Designing an antibody Fv against a Stenotrophomonas response regulator

The target, a two-component system response regulator: MSTPIRVLLVEDQEDLRELLADVIQGAGAEVRTAETANAAMALLREGYRCDVLFSDIHMPGTLSGADLASYVQRTLPEATVILASGHPRFQLAPLPAGTLFLQKPFRLNQFMELIQPRA

The starting heavy and light chains, each numbered sequentially: VH: DVKLVESGGGLVKPGGSLKLSCAASGFTFSKYAMSWVRQTPEKRLEWVAIISYDGSKKYYSDSVKGRFTISRDNAKNTLYLQMSSLKSEDTAMYYCTRMLMLGRLILAMDYWGQGTSVTVSS VL: DIQMTQSPASLSASVGETVTITCRASGNIKLRLAWYQQKQGKSPQLLVYNTLFMSDGVPSRFSGSGSGTQYSLKINSLQPEDFGSYYCQHLYNYPWTFGGGTKLEIK

Predicted starting complex, target first:
Amino acid sequence: MSTPIRVLLVEDQEDLRELLADVIQGAGAEVRTAETANAAMALLREGYRCDVLFSDIHMPGTLSGADLASYVQRTLPEATVILASGHPRFQLAPLPAGTLFLQKPFRLNQFMELIQPRA
Amino acid sequence: DVKLVESGGGLVKPGGSLKLSCAASGFTFSKYAMSWVRQTPEKRLEWVAIISYDGSKKYYSDSVKGRFTISRDNAKNTLYLQMSSLKSEDTAMYYCTRMLMLGRLILAMDYWGQGTSVTVSS
Amino acid sequence: DIQMTQSPASLSASVGETVTITCRASGNIKLRLAWYQQKQGKSPQLLVYNTLFMSDGVPSRFSGSGSGTQYSLKINSLQPEDFGSYYCQHLYNYPWTFGGGTKLEIK
């Protein structure tokens, strides 16, 4: 029995967080959610390990999605890190090296291709 | 390529019956929920009915409940709509639709056939 | 039942313009909204589902937005092939109702 991919989903808008969680679960992945980068960081520091981090860049609190990305890349180097924004990448500050970017709105196939294990 | 082809439409008097068919190809039919949607002469779209991938669950709009029956034959890749007690309000172009699915989640109607015309008139 | 009120009913615009079509739901539909395009004499085609996701093959000049009861479809830099009718539909609960449509015509 294969272990499902574990996704940490970080999204501050409740309806969107629930929608994306449903999509991830519908694709056969396990999902853990957080409302802020600070809450997500607490989960990671308490020992939660993810295969994929999917996070908005800008959220309420003292930490950003970029801060999460840097932490995960250092502590879980095999994890895929995906940062999302409603703004195009050229309008954003440089993202941590090795992160994947997904502009909203996006296609479900784009999202699913990013979260699948690499062969 | 996904293809949906409706047939069985025509002119019928009020109180009459018709059976619509939709031939599906280009995908694994038995993995998808399927639906009927109709477009009135005024160009309004109305959802009619849905059937689960295995045929075990069926739901109808109130306007057709008790008069229409949705069914499917997965061995023949065919969706059906049996229409009875037809009214002038049932006059429309009837479309077969495939539901966009993620697992068991239904998200939208991603493919539509060309439609088959039903006219209910004295 | 949740009713969908779509506006405007018709719209004239020139190639290259940006247009926005709106739908209002009579109750919260939790982002469960799809947009369809119907060209003259053809069946509808899916553009956007769950408010935010674009169907395969849909150009990036189309985008959806909204939450709660207010939703929009935006078309940037209109092209000749974009003229036709547009419909929203909620898929939150049964029955799945459609908006009344917006006919987009060339000016």
């Amino acid at each position: 029995m294969s272990t499902p991919i574990r996704v940490l989903l970080v999204e501050d808008q409740e309806d969107l967080r629930e929608l994306l969680a449903d999509v991830i679960q519908g694709a056969g992945a396990e999902v853990r959610t957080a409302e802020t980068a600070n809450a997500a960081m607490a989960l990671l520091r308490e020992g939660y390990r993810c295969d994929v981090l999917f996070s908005d860049i800008h959220m309420p609190g003292t930490l950003s999605g970029a801060d999460l990305a840097s932490y995960v890349q250092r502590t879980l180097p095999e994890a895929t890190v995906i940062l999302a924004s409603g703004h195009p990448r050229f309008q954003l500050a440089p993202l941590p090296a090795g992160t994947l970017f997904l502009q909203k709105p996006f296609r479900l196939n784009q999202f699913m291709e990013l979260i699948q294990p690499r062969a | 390529d996904v293809k949906l082809v409706e047939s069985g439409g025509g002119l019928v008097k009020p109180g009459g019956s018709l059976k619509l068919s939709c031939a599906a190809s280009g995908f694994t039919f038995s993995k998808y929920a399927m639906s009927w949607v109709r477009q009135t002469p005024e160009k309004r779209l109305e959802w009619v009915a849905i059937i689960s991938y295995d045929g075990s669950k069926k739901y109808y709009s109130d306007s057709v409940k008790g008069r229409f029956t949705i069914s499917r034959d997965n061995a023949k890749n065919t969706l059906y709509l049996q229409m009875s007690s037809l009214k002038s309000e049932d006059t429309a172009m009837y479309y077969c639709t495939r539901m966009l699915m993620l697992g068991r989640l239904i998200l939208a109607m991603d493919y539509w056939g060309q439609g088959t015309s039903v006219t209910v008139s004295s | 039942d949740i009713q969908m009120t779509q506006s405007p009913a018709s719209l004239s615009a020139s190639v290259g313009e940006t247009v926005t079509i709106t739908c209002r739901a009579s109750g919260n539909i939790k982002l469960r909204l799809a947009w369809y395009q119907q060209k003259q004499g053809k069946s509808p085609q899916l553009l956007v589902y769950n408010t935010l996701f674009m169907s395969d093959g849909v150009p990036s000049r189309f985008s959806g937005s909204g939450s709660g009861t207010q939703y929009s479809l935006k078309i940037n830099s209109l092209q000749p092939e974009d003229f036709g009718s547009y419909y929203c539909q909620h898929l939150y609960n049964y029955p799945w109702t459609f908006g009344g449509g917006t006919k987009l015509e060339i000016k």

All structures and binding effects here are model predictions, and experiments might show otherwise.

1. Problem: Heavy L105 rests against target D22, and light D56 grazes target R107 and N109. How does heavy L105N/light D56N stack up against the starting design, our first incumbent? Solution: Behind it in predicted binding. No reliable pose emerges. Losing either leucine's nonpolar bulk or a negative charge near target R107 could be responsible.

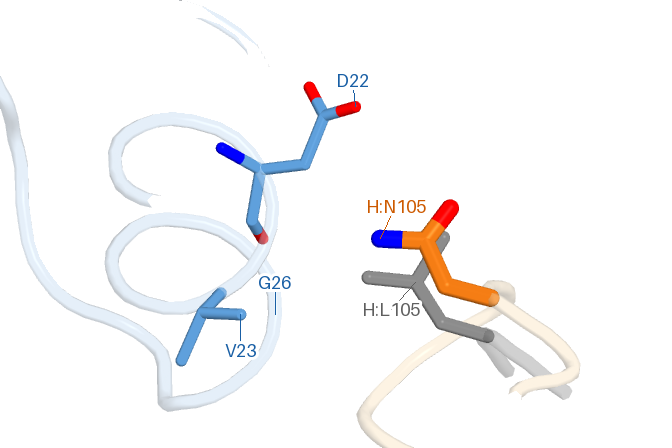
Heavy L105N near target D22, V23 and G26, with the old side chain gray, the new one orange and target residues blue. Only one of the repeated predictions is pictured each time, with dashes for its possible hydrogen bonds; a bond that most other predictions lack is treated as absent in the text.

2. Problem: Light K30 forms a salt bridge with target D15, and light L52 touches target L16. Is it true that light K30L/L52F binds more poorly than the incumbent? Solution: Yes, far more poorly, the model predicts. Its placement is uncertain. Leucine cannot pair with an acid, and phenylalanine may be too bulky beside target L16.

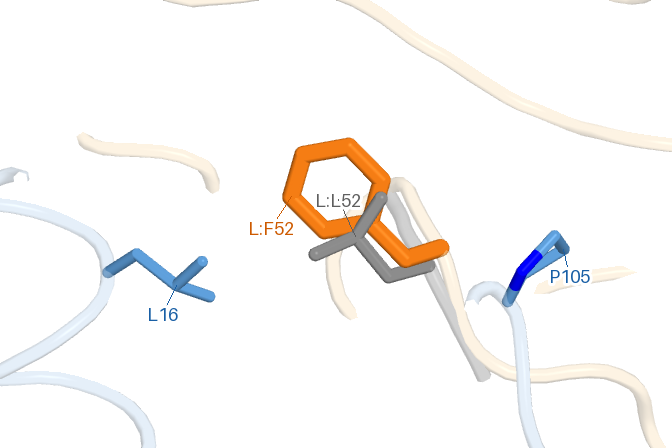
Light L52F near target L16 and P105, with the variant laid onto the earlier design's pose.

3. Problem: Heavy L102 covers target V23, G26 and L108, while light N50 meets target L19. Which binds more tightly, heavy L102P/light N50S or the incumbent? Solution: The variant, by prediction, and it becomes the incumbent. Heavy P102 keeps target V23 and L108, and light S50 keeps target L19. The backbones of heavy R104 and L105 gain hydrogen bonds to target D22, although light R32 loses its salt bridge there. Proline may brace the loop, but serine could equally supply the gain.

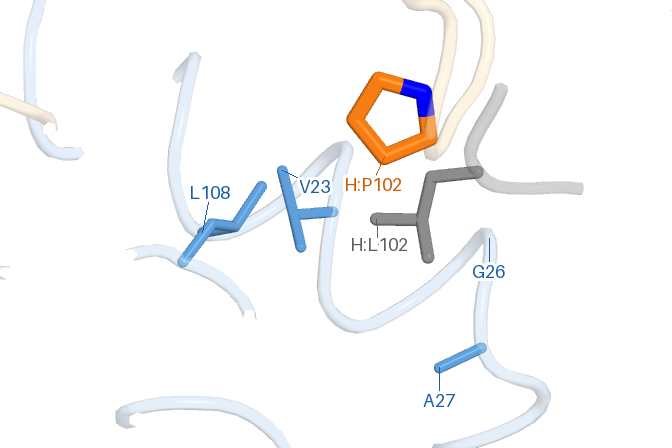
Heavy L102P near target V23, G26, A27 and L108.

4. Problem: Light K30 now lies against target D15, and light D56 hydrogen-bonds to target N109. If I introduce light K30L/D56S, does binding go down? Solution: Yes, predicted binding drops steeply. The model settles on no dependable pose. Both swaps remove a charge near an oppositely charged target patch, and the recurrence of K30L casts suspicion on it.

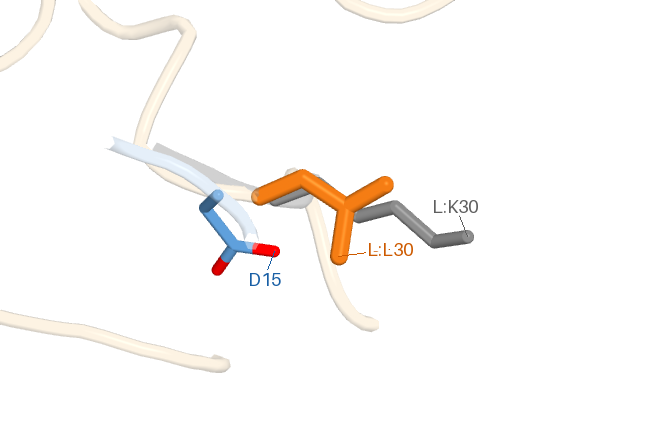
Light K30L beside target D15.

5. Problem: Light K30 contacts target D15, and light framework residue Y49 contacts target L108. Would light K30M/Y49H make the binder better? Solution: Probably not; it looks worse. Both new residues keep those contacts, while light F53 gains target L108 and heavy P102 loses it. Methionine offers lysine's reach without its charge, and histidine may be a poorer partner for leucine than tyrosine's larger ring.

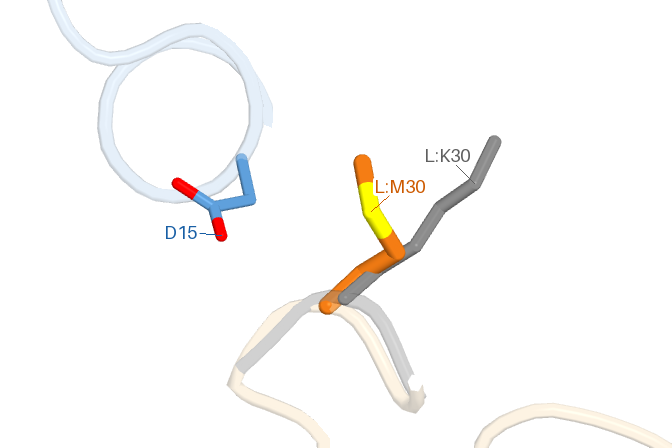
Light K30M beside target D15.

6. Problem: Heavy L107 brushes target L19, and light R32 brushes target E18 and L19. Would heavy L107P/light R32H lose grip on the target? Solution: Yes, its predicted grip loosens greatly. Heavy P107 makes no lasting contact, light H32 only skims target L19, and heavy P102 leaves target V23. Another proline may distort CDR-H3, while histidine gives up a dependable positive charge near target acids.

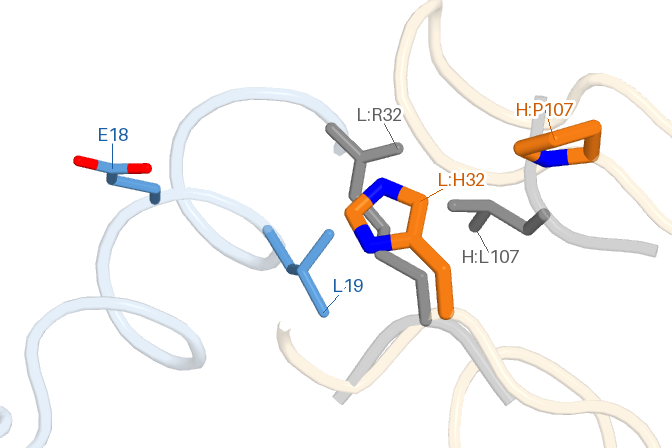
Light R32H and heavy L107P near target E18 and L19.

7. Problem: Heavy L107 still grazes target L19. Light L52 touches target L16 and P105, light M54 touches target R107, and both form backbone hydrogen bonds with target F106. How does heavy L107F/light L52V/M54S compare with the incumbent? Solution: It comes out ahead in the predictions and takes over. Heavy F107 presses on target L19 and V23. Light V52 meets target L16, K104 and F106, light S54 meets target P105, and the backbone bonds survive. Heavy L100 and light F53 gain target L108 as light Y49 lets go. Plausibly the ring fills a nonpolar gap while smaller residues let CDR-L2 nestle in, though no swap is tested alone.

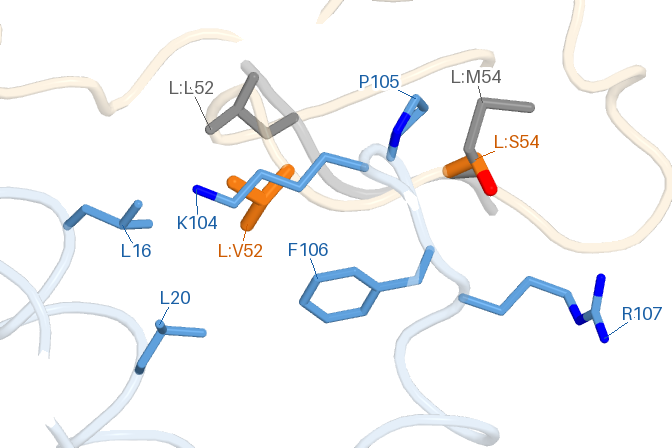
Light L52V/M54S near target L16, L20 and K104 through R107.

8. Problem: Heavy P102 sits on target V23 and L108, and light R32 just reaches target L19. Am I right to suspect that heavy P102L/light R32M binds more poorly? Solution: Yes, the model agrees. Heavy L102 covers target V23 and G26, and light M32 stays peripheral. Heavy G103 and R104 lose backbone hydrogen bonds to target D22. Those losses, or the missing charge near that acid, might explain the decline.

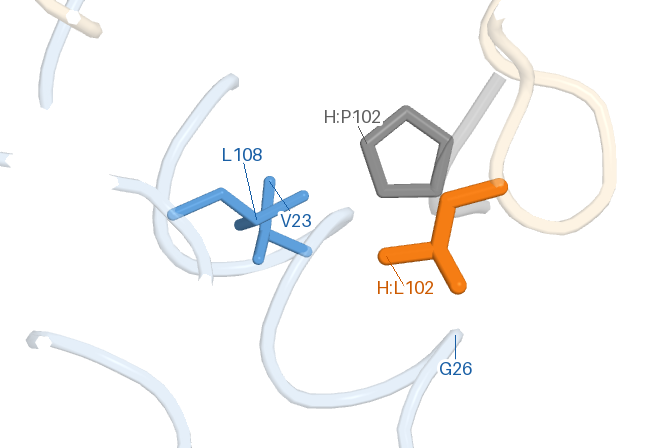
Heavy P102L near target V23, G26 and L108.

9. Problem: Heavy P102 again starts on target V23 and L108, with light Y49 at the fringe of target L108. Which binds more tightly, heavy P102L/light Y49F or the incumbent? Solution: The variant is predicted to, and is carried forward. Heavy L102 spans target V23, G26 and M112, light F49 and heavy F107 settle on target L108, and light K30 gains a salt bridge to target E18. Shedding tyrosine's hydroxyl probably suits this greasy patch. The same backbone bonds vanish as in variant 8, so the contrast points to R32M hurting there, Y49F helping here, or both.

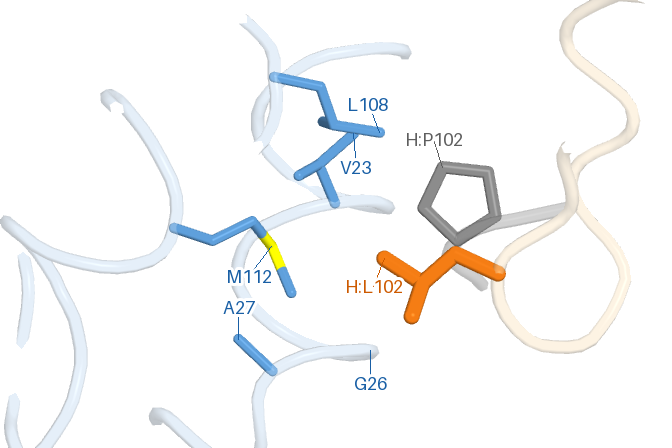
Heavy P102L near target V23, G26, A27, L108 and M112.

10. Problem: Heavy L100 leans on target L108, and heavy L102 on target V23, G26 and M112. Does binding fall with heavy L100T/L102Y? Solution: Yes, the predicted fall is large. Heavy T100 finds no stable partner. Heavy Y102 touches target V23, L108 and M112, but light V52 and F53 lose target K104 and F111, respectively. Threonine may be too short and polar, or tyrosine may wedge the surfaces apart.

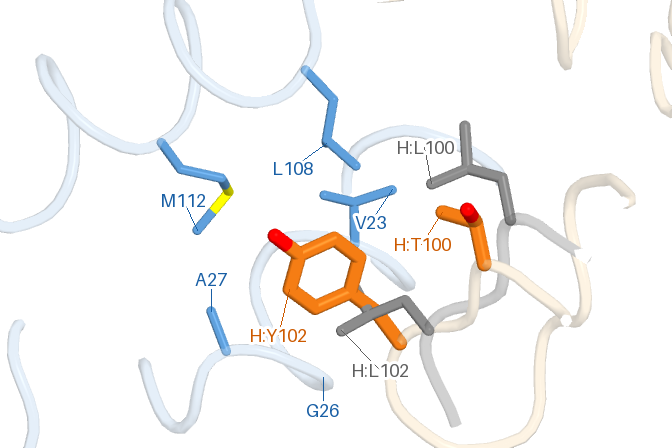
Heavy L100T/L102Y near target V23, G26, A27, L108 and M112.

11. Problem: Light S54 touches target P105 and bonds to the target F106 backbone, while light D56 forms a salt bridge with target R107. Would light S54R/D56Q improve the binder? Solution: Probably not; it looks far worse. Light R54 loses the backbone bond and brings its positive charge close to target R107. Light Q56 merely brushes target N109, and light V52 leaves target L16 and K104. Trading attraction for repulsion likely unseats the loop.

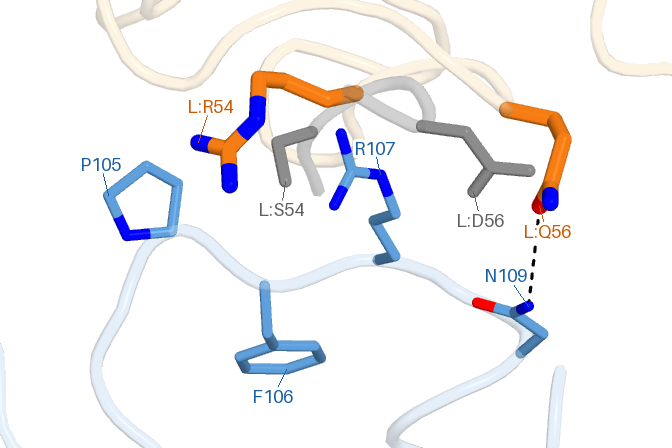
Light S54R/D56Q near target P105, F106, R107 and N109.

12. Problem: Heavy L100 contacts target L108, light S50 skims target L19, and light F53 nests among target L20, F106, L108 and F111. Would heavy L100Y/light S50G/F53R weaken the grip? Solution: Yes, severely, according to the model. No trustworthy pose results. Putting a charge into that nonpolar cluster is the likeliest cause, though the other swaps may contribute.

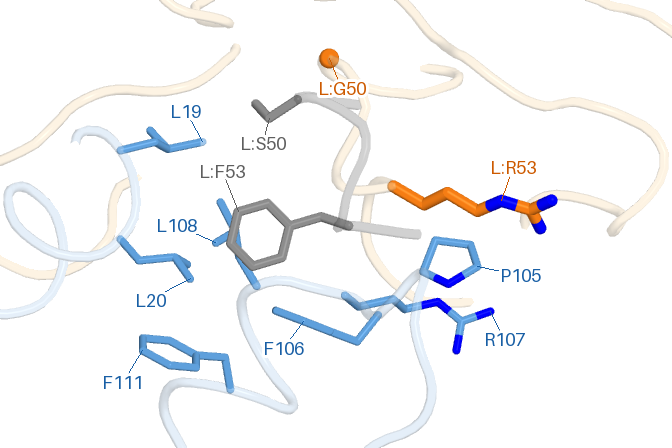
Light S50G/F53R near target L19, L20, P105 through L108, and F111.

13. Problem: Light N28 grazes target D15, and light S54 lies against target P105, backbone-bonded to target F106. Where does light N28H/S54E stand against the incumbent? Solution: Far behind in predicted binding. Light H28 holds no consistent contact. Light E54 gains a salt bridge and a backbone hydrogen bond to target R107, but loses target F106, and light V52 again leaves target L16 and K104. Since either charge at light 54 accompanies this slippage, size may matter more, although the original methionine did keep the backbone bond.

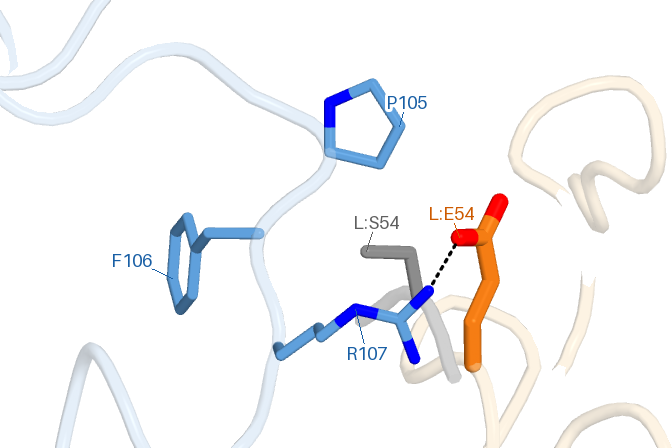
Light S54E near target P105, F106 and R107.

14. Problem: Heavy L105 rests on target D22 and V23, and light F53 on target L20, F106, L108 and F111. Is it true that heavy L105V/light F53D binds more poorly? Solution: Yes, predicted binding is much weaker. The pose shifts, and heavy L102 leaves target V23 and G26. Heavy V105 keeps only target D22, while light D53 touches target R107 and L108, hydrogen-bonding to the latter's backbone. That bond probably cannot repay the loss of aromatic packing.

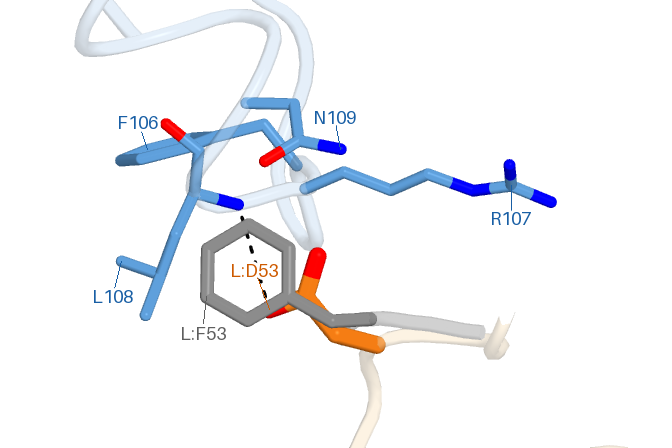
Light F53D near target F106 through N109, with the old binder laid onto the new pose.

The best design is variant 9, predicted to bind far better than the start, with a confidently modelled interface. It carries heavy L107F and light Y49F/N50S/L52V/M54S, with heavy 102 back to leucine.

Its sequences: VH: DVKLVESGGGLVKPGGSLKLSCAASGFTFSKYAMSWVRQTPEKRLEWVAIISYDGSKKYYSDSVKGRFTISRDNAKNTLYLQMSSLKSEDTAMYYCTRMLMLGRLIFAMDYWGQGTSVTVSS VL: DIQMTQSPASLSASVGETVTITCRASGNIKLRLAWYQQKQGKSPQLLVFSTVFSSDGVPSRFSGSGSGTQYSLKINSLQPEDFGSYYCQHLYNYPWTFGGGTKLEIK

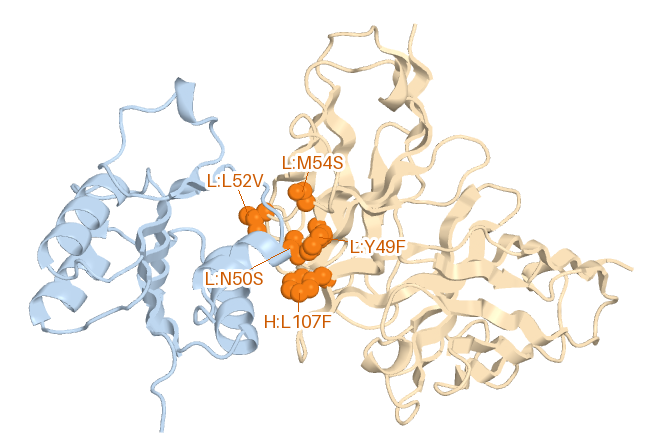
The whole final complex, with the target pale blue, the binder pale orange and side chains that differ from the start as orange spheres.

The predictions favor nonpolar coverage of the target's helices. Light F53 fits among target L20, F106, L108 and F111. Heavy L100, heavy F107 and light F49 surround target L108, while heavy L102, L105 and F107 cover target V23. Light L31, never varied, covers target L16 and L19. Compact light V52 and S54 suit the target loop, bonding to its F106 backbone.

At the rim, the predictions favor complementary charges: light K30 by target D15 and E18, light R32 by target D22, and light D56 by target R107. They argue against removing those charges, placing a charge at light 53, putting long charged residues at light 54, or shortening the nonpolar side chains at heavy 100, 105 and 107. Because every variant combines swaps, each single-position preference remains an inference.